Scientist: The target is hydroxyacylglutathione hydrolase from Bradyrhizobium sp.: MAADIRVFTCLSDNFGYLIHDPATGATASVDAPEAGPIIRQLEAAGWTLTDILITHHHHDHVGAVAELKQKYGCRVVAPHDKTTAIADVDLRVGHGDVIKVGELLARVLETPGHTLDHVSYVFDADKAVFAADTLFSVGCGRVFEGTYPMMWDSLLKLRALPDDFRLYCGHEYTASNVKFALTVDGDNEALKARAAEVTRLRAANESTIPSLLGDEKQTNVFLRADDPAVAIKLRMKGATAEQVFGELRERKNKS

The starting minibinder is: RRYRIYLDEGFLLPEIDDEEDEGDTDEEKIKKELRRLRKLRKALPKAVKEENGVRKAKGKQQYSPKETKQLVAILEAAIASAKARRRAKRRR

A model of the two together, with the target as the first chain:
């Protein structure tokens, strides 16, 4: 039976995620931003919580871990600590590790840049990637702890996944990301179509994710930093992909 | 740069040596990752069979053929992803 993935809002603009295995009843929360919405979604579905899969240490991704662990007795999976300790962890994971949620299998990718401890969870059989704050729809995370080359390498790991995967990211930033992307890549027809779709979705208070990774590869300039056409649009013909990525990120930071 | 598979608590597939030379280029690092993944993929059926022998002797639940097939598919997906990353790095 296919995994059941629920998408909902936590805090101001975090996405909350539940992934449920109907065969076993196991349910994971991918990150734990806010206990209330997570509990409401579990109760509405008739699910318990067996696992929390943490992507990185930022407070808006771990804030509800202690409360949920106390309420459900769930296992907490997290990356190894780098700059900041994550509390209440039962299982530490790193690049290439595979974990189970019931009979669902998640492959761990280390995707540092936004933070040094950042990991993404890939459910290959379910064609889903939970990339948190490394990759957004039409954008990427700010680079707080890493470097631009580090973040670019992490984005390449995600871009290497097949086109039919669905992207589940950390924040509802798509409208802001599209606004920036149009200033660089405004003649991109796929991007213009995504922009119109995002406008419609946000006007209806609907989520802009999941999105298809294949569509992201066509619309998200942060995944296209090695495309000569992007370098030319930035007046950076001949620059390395890392230099182009850095320029894109710098412009977005200032926008 | 270890690739480990946790099928349940306390089981790790055998580690394959994975030494990175200082000064390796990004492409050299990916080539070593590919070599390690291919070794793991090759070792996986035997490693699972040996572990299941131990589990059977101890009365523990064995890894099913379905779980083994899923693990093979995951390693093959990781190999394909690393190949795609290598191609992207070569475009420089």
């Amino acid at each position: 039976m296919a995994a059941d993935i629920r998408v909902f809002t936590c805090l101001s603009d975090n996405f909350g995620y539940l992934i449920h295995d109907p065969a076993t009843g196991a349910t994971a929360s991918v990150d734990a931003p806010e206990a209330g919405p997570i509990i409401r979604q579990l109760e509405a579905a008739g699910w318990t919580l067996t696992d929390i899969l943490i992507t990185h240490h930022h407070h808006d991704h771990v804030g509800a871990v202690a409360e949920l662990k106390q309420k459900y007795g769930c296992r907490v999976v997290a990356p190894h600590d780098k700059t900041t300790a994550i509390a209440d962890v039962d299982l530490r994971v790193g690049h290439g590790d595979v974990i189970k949620v019931g009979e669902l299998l998640a492959r761990v990718l280390e995707t540092p840049g936004h933070t040094l401890d950042h990991v993404s969870y890939v459910f290959d059989a379910d064609k889903a990637v939970f990339a948190a704050d490394t990759l957004f729809s039409v954008g990427c995370g700010r680079v707080f702890e890493g470097t631009y080359p580090m973040m670019w390498d992490s984005l390449l790991k995600l871009r290497a996944l097949p086109d039919d995967f669905r992207l589940y990211c950390g924040h509802e930033y798509t409208a802001s990301n599209v606004k920036f992307a149009l200033t660089v890549d405004g003649d991109n027809e796929a991007l213009k179509a995504r922009a119109a779709e995002v406008t419609r979705l946000r006007a209806a208070n609907e989520s802009t994710i999941p999105s298809l990774l294949g569509d992201e590869k066509q619309t998200n300039v942060f995944l296209r930093a090695d495309d000569p056409a992007v370098a030319i649009k930035l007046r950076m013909k001949g620059a390395t992909a890392e230099q182009v990525f850095g320029e894109l990120r710098e412009r977005k930071n200032k926008s | 740069r270890r690739y480990r598979i946790y099928l349940d608590e306390g089981f790790l597939l055998p580690e394959i040596d994975d030494e990175e030379d200082e000064g390796d280029t990004d492409e050299e690092k990916i080539k070593k990752e590919l070599r390690r993944l291919r070794k793991l993929r090759k070792a996986l059926p035997k490693a699972v069979k040996e572990e299941n022998g131990v589990r059977k002797a101890k009365g523990k639940q064995q890894y099913s053929p379905k779980e083994t097939k899923q693990l093979v598919a995951i390693l093959e997906a990781a190999i394909a992803s690393a190949k795609a990353r290598r191609r992207a790095k070569r475009r420089r």

Colleague: All structures and effects here come from computation, not from experiment.

Scientist: What is your verdict on Y3→F in the binder: a help, a hindrance, or neither?

Colleague: Neither, by prediction. This loop tyrosine rests against the target's G96, and phenylalanine keeps that contact while also reaching H95. The hydroxyl seems dispensable, but the starting design remains the current lead.

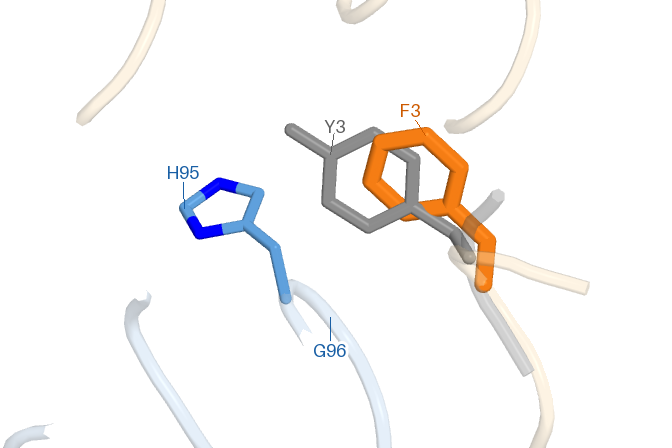
Y3→F beside target H95 and G96, with the old side chain gray, the new one orange and target residues blue. Each close-up shows one of several predicted models, with close polar atoms joined by dashes; some don't hold up in repeat predictions, and the text doesn't count them.

Scientist: Suppose E33→K were present. Would this be a poorer binder?

Colleague: Yes, a far poorer one is predicted. E33, in the binder's first helix, only grazes the target's H95, yet with lysine the binder cannot be placed reliably. The charge reversal may matter, but so faint a contact doesn't explain the loss.

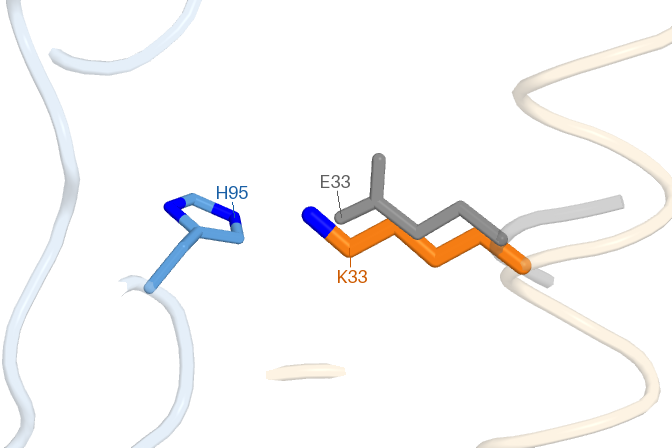
E33→K beside target H95.

Scientist: Are Y3→F and E33→Y tolerated together?

Colleague: No, predicted affinity falls sharply. The original residues lie by the target's G96 and H95, respectively, and the variant has no convincing bound arrangement. Since Y3→F alone is neutral, suspicion falls on E33→Y or the combination.

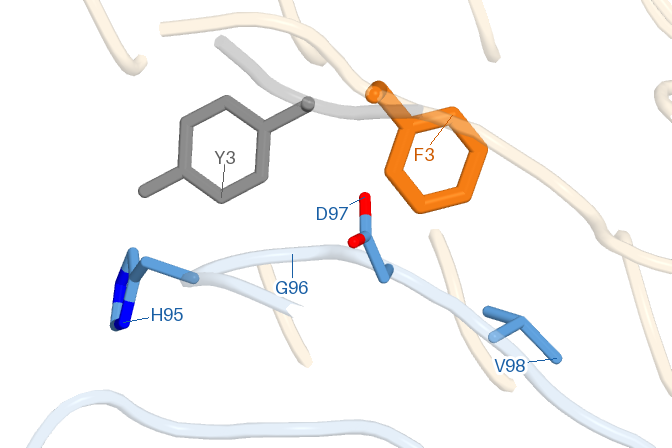
Y3→F with target H95, G96, D97 and V98.

Scientist: Do I74→F and A84→V leave affinity intact?

Colleague: No, computed affinity drops steeply. Both sit in the binder's second helix, where I74 nestles against the target's V98, L105 and R107, and A84 meets its A160. The variant finds no dependable placement. Larger side chains may crowd these spots, though neither mutation is isolated.

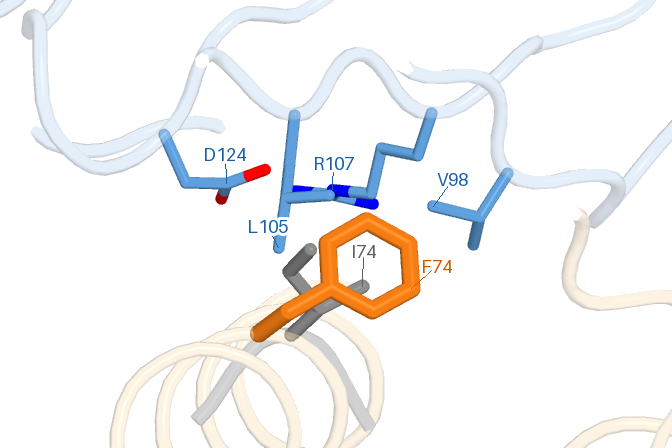
I74→F among target V98, L105, R107 and D124.

Scientist: Does the Y6→F design bind less or more avidly than the current lead?

Colleague: About equally, in the model. This strand residue keeps its backbone hydrogen bond to the target's V98, which needs no hydroxyl. Phenylalanine adds packing on target D97 and I99, while binder R92 loses its salt bridge to target E242. The mutation is not kept.

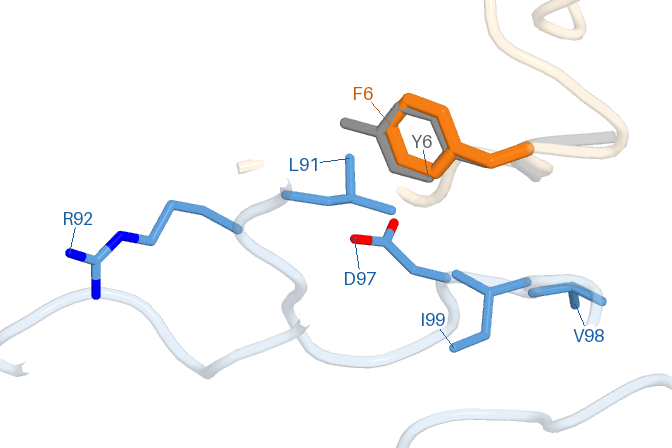
Y6→F with target L91, R92, D97, V98 and I99.

Scientist: Would you expect Q70→W to loosen the binder's hold?

Colleague: Yes, the predicted hold is far looser. Q70, in the second helix, just brushes the target's E103 and L105, and tryptophan leaves the docking uncertain. Perhaps there is no room for so large a ring.

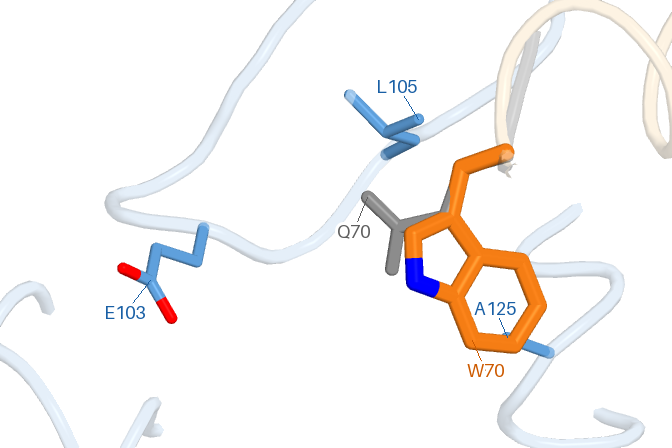
Q70→W near target E103, L105 and A125.

Scientist: Is R85→I a help, a hindrance, or neither?

Colleague: A help to predicted binding, and it becomes the current lead. On the second helix, arginine forms a salt bridge with the target's D153 and lies against L156, K157 and A160. Isoleucine keeps the packing without the bridge, and binder K89 and R92 also lose their bridges to target E242. This helical patch apparently values a compact hydrophobic side chain above charge pairing.

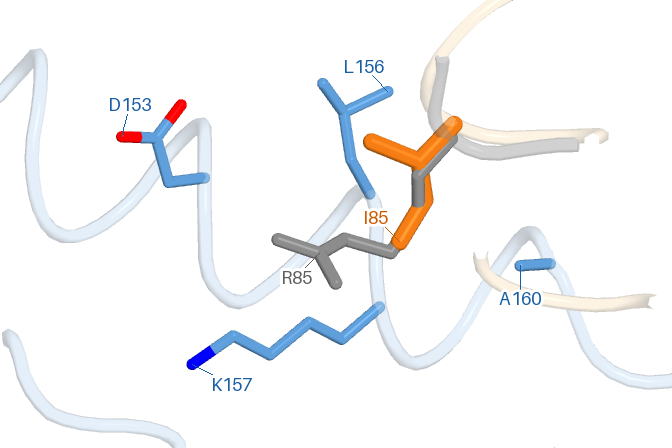
R85→I against target D153, L156, K157 and A160.

Scientist: Suppose L71→K and A88→W were added. Would binding be poorer?

Colleague: Yes, far poorer by prediction, with no trustworthy complex. In the second helix, L71 touches the target's V98 and L105, while A88 scarcely reaches its L156, R159 and D226. A charge beside nonpolar groups, a bulky ring replacing a methyl, or both could be responsible.

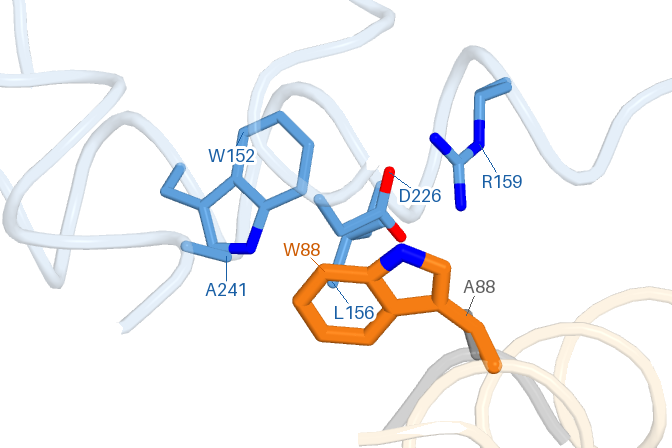
A88→W near target W152, L156, R159, D226 and A241, with the variant laid onto the earlier design's pose.

Scientist: Are L71→Y and R92→M tolerated without loss of affinity?

Colleague: Yes, modelled affinity is about unchanged, so the current lead stays. Tyrosine retains the contact with target L105 but not V98, suggesting some latitude at binder position 71. At the binder's tail, neither arginine nor methionine engages the target steadily.

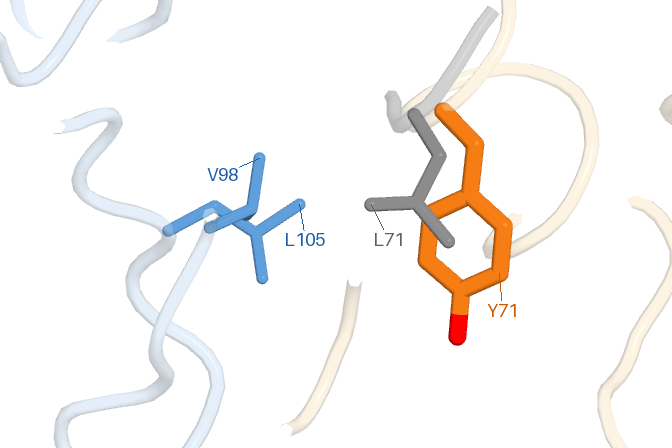
L71→Y beside target V98 and L105.

Scientist: Do E67→I and S81→D leave affinity where it is?

Colleague: No, predicted affinity increases, and both join R85→I in the current lead. Along the second helix, position 67 trades a salt bridge with the target's K100 for packing on L105. Position 81, hardly in contact as serine, now pairs its charge with target R107 and rests on A160. Binder Y3 also gains backbone hydrogen bonds with target H95 and D97. Both new side chains suit their neighbors, so the credit can't be divided.

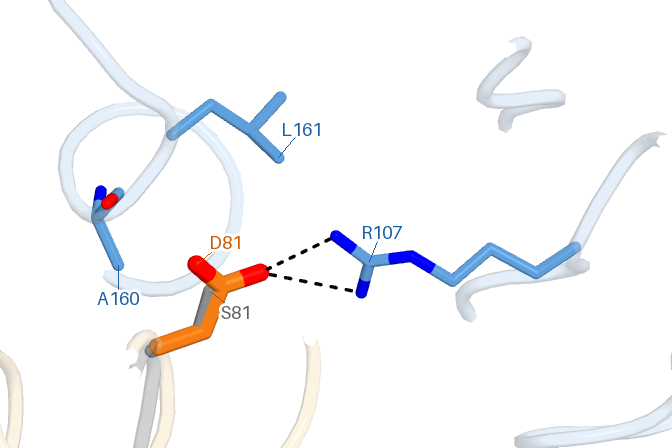
S81→D with target R107, A160 and L161.

Scientist: With I74→N and D81→S, is binding less or more avid?

Colleague: Far less avid, as computed. Asparagine barely reaches the target's V98, L105, R107 and D124, where isoleucine packs, and serine gives up the R107 salt bridge. Binder R2 and Y3 also lose contacts with target H95. Lost hydrophobic packing and lost charge pairing could both contribute.

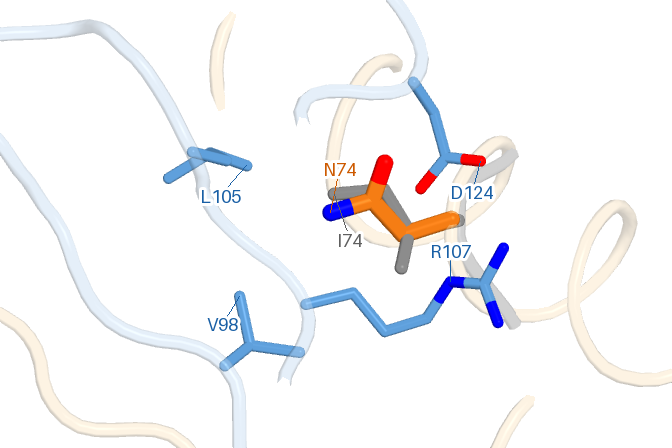
I74→N among target V98, L105, R107 and D124.

Scientist: Would you expect D8→W with A78→Y to loosen the hold?

Colleague: Yes, it loosens in the prediction. Loop residue 8 exchanges its salt bridge to the target's K100 for packing. On the second helix, A78 only skims target R107, whereas tyrosine lies against G96, R107 and L109 and hydrogen bonds to the D97 and V108 backbones. Binder Y6 gains packing too, but R2 and Y3 lose their grip on target H95. The added contacts apparently don't repay those lost.

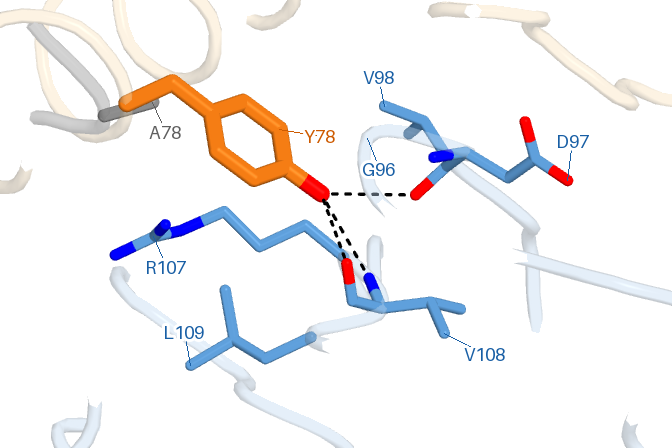
A78→Y with target G96, D97, V98, R107, V108 and L109.

Scientist: What is your verdict on D81→Q?

Colleague: Neither help nor hindrance is predicted, so aspartate stays. Glutamine replaces the salt bridge to the target's R107 with a hydrogen bond, keeps the A160 contact, and reaches L109 and the K157 backbone. Binder I85 slips off target L156. A neutral polar partner for R107 seems sufficient.

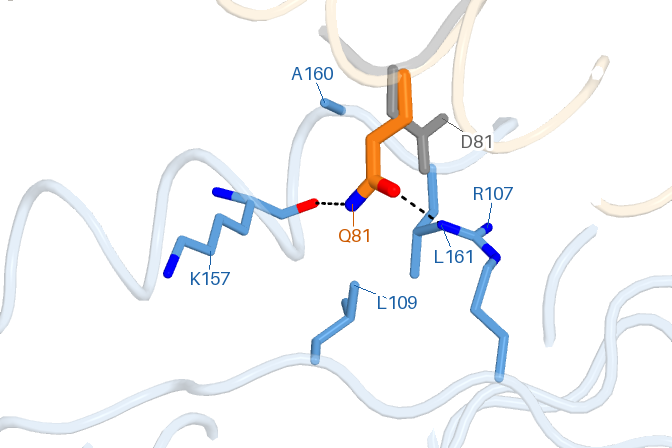
D81→Q with target R107, L109, K157, A160 and L161.

Scientist: Suppose R2→E and D81→E were present. Would this be a poorer binder?

Colleague: Yes, a poorer one in the model. Loop residue R2 leans on the target's H95 and forms a salt bridge with E110, and glutamate does neither. E81 keeps the bridge to target R107 but brings its charge near D124, which may repel it. Binder Y3 also loses backbone hydrogen bonds. Either mutation could carry the cost.

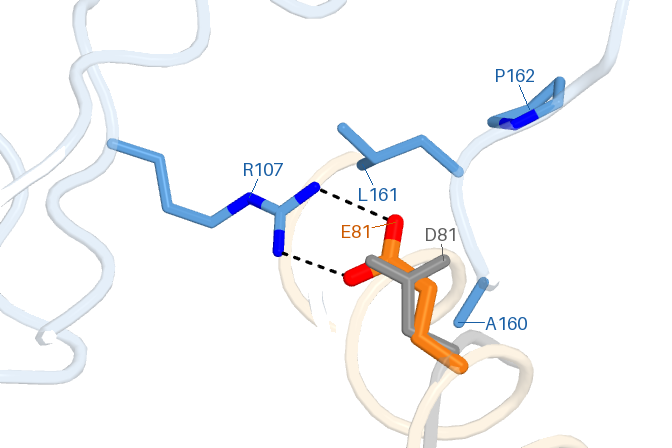
D81→E with target R107, A160, L161 and P162.

Scientist: Are R1→L and I67→A tolerated?

Colleague: No, much of the predicted affinity is lost. The binder's first residue moves from the target's H80 to H95, while alanine at 67 loses the contact with target L105, probably because it is too short. Binder R2 comes off H95, and Y3 loses its backbone bonds with target H95 and D97. The two mutations' effects can't be separated.

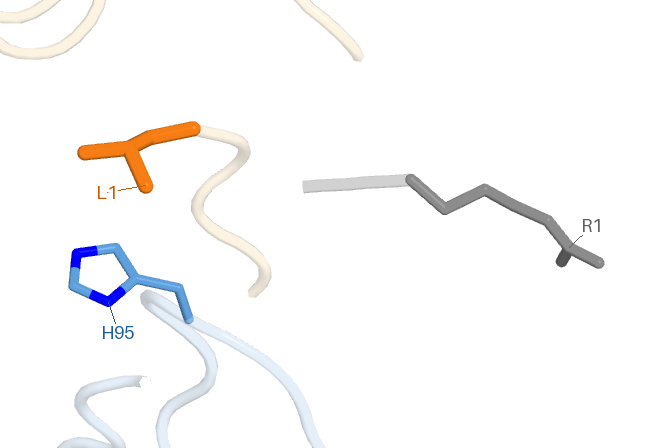
R1→L beside target H95, with the old binder laid onto the new pose.

Scientist: Do L7→M and F11→R leave affinity intact?

Colleague: No, computed affinity drops. In the loop after the binder's strand, leucine packs against the target's K100, which methionine only grazes. Position 11 hardly meets target L91 with either side chain. Binder R2 and Y3 also lose contacts, so the altered loop may unsettle the neighboring segment.

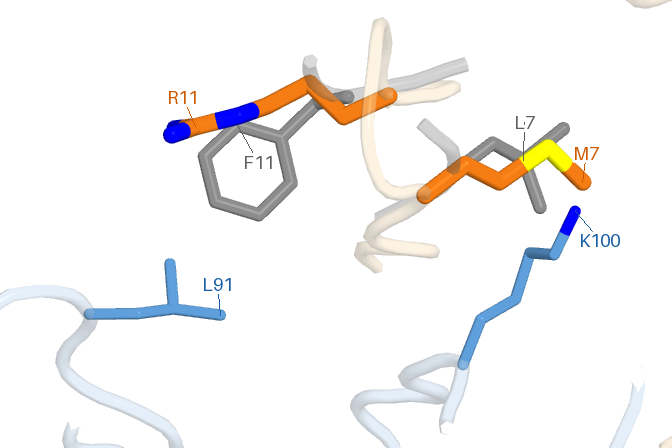
F11→R and L7→M with target L91 and K100.

Scientist: Would you expect R4→D with E33→F to loosen the hold?

Colleague: Yes, greatly, by prediction. Strand residue R4 forms a salt bridge with the target's D97 and a hydrogen bond to its R92 backbone. Aspartate keeps the backbone pairing with target V98 but sets a negative charge beside D97. At binder position 33, a hydrogen bond to target H95 gives way to packing, and binder R2 and Y3 again lose contacts. Repulsion is a plausible cause, but the other designs mutated at 33 fare badly too.

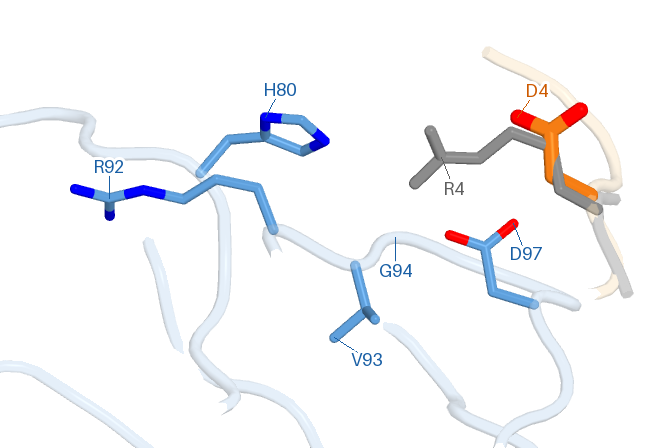
R4→D with target H80, R92, V93, G94 and D97.

Scientist: Which design is best overall?

Colleague: The one carrying E67→I, S81→D and R85→I, which is predicted to bind far better than the start and has a confidently modelled interface: RRYRIYLDEGFLLPEIDDEEDEGDTDEEKIKKELRRLRKLRKALPKAVKEENGVRKAKGKQQYSPKITKQLVAILEAAIADAKAIRRAKRRR

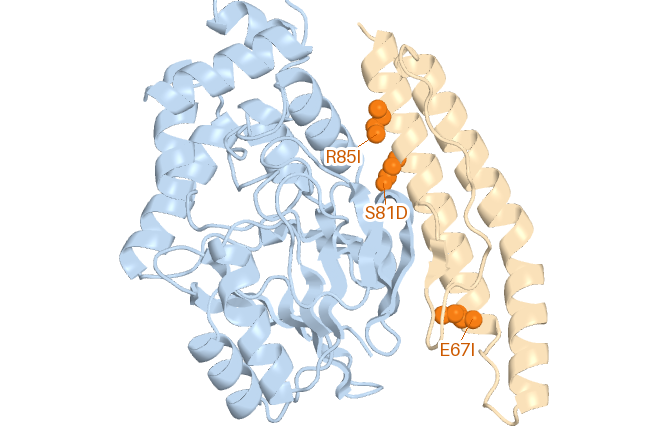
The final complex, with the target pale blue, the binder pale orange and side chains that differ from the start as orange spheres.

Scientist: So what does this target want from a binder?

Colleague: The predictions favor a short strand and its leading loop, with binder positions 3, 4 and 6 making backbone hydrogen bonds along the target's H95 to V98. Tyrosine or phenylalanine serves at 3 and 6, at least in the starting design. Complementary charges flank this pairing, with binder R2, R4 and D8 facing target E110, D97 and K100, while binder E33 hydrogen bonds to H95.

On the second helix, they favor isoleucine at 67 and 74 around the target's L105, and at 85 against its L156, K157 and A160. Binder position 81 suits a polar partner for target R107, either aspartate or glutamine.

They disfavor lysine at binder position 33 and tryptophan at 70. Paired mutations argue, less directly, against acids at 2 and 4, replacing I74, shrinking I67, a charge at 71, and extra bulk at 78, 84 or 88. Added contacts don't appear to pay when the backbone pairing at the target's H95 is lost along the way.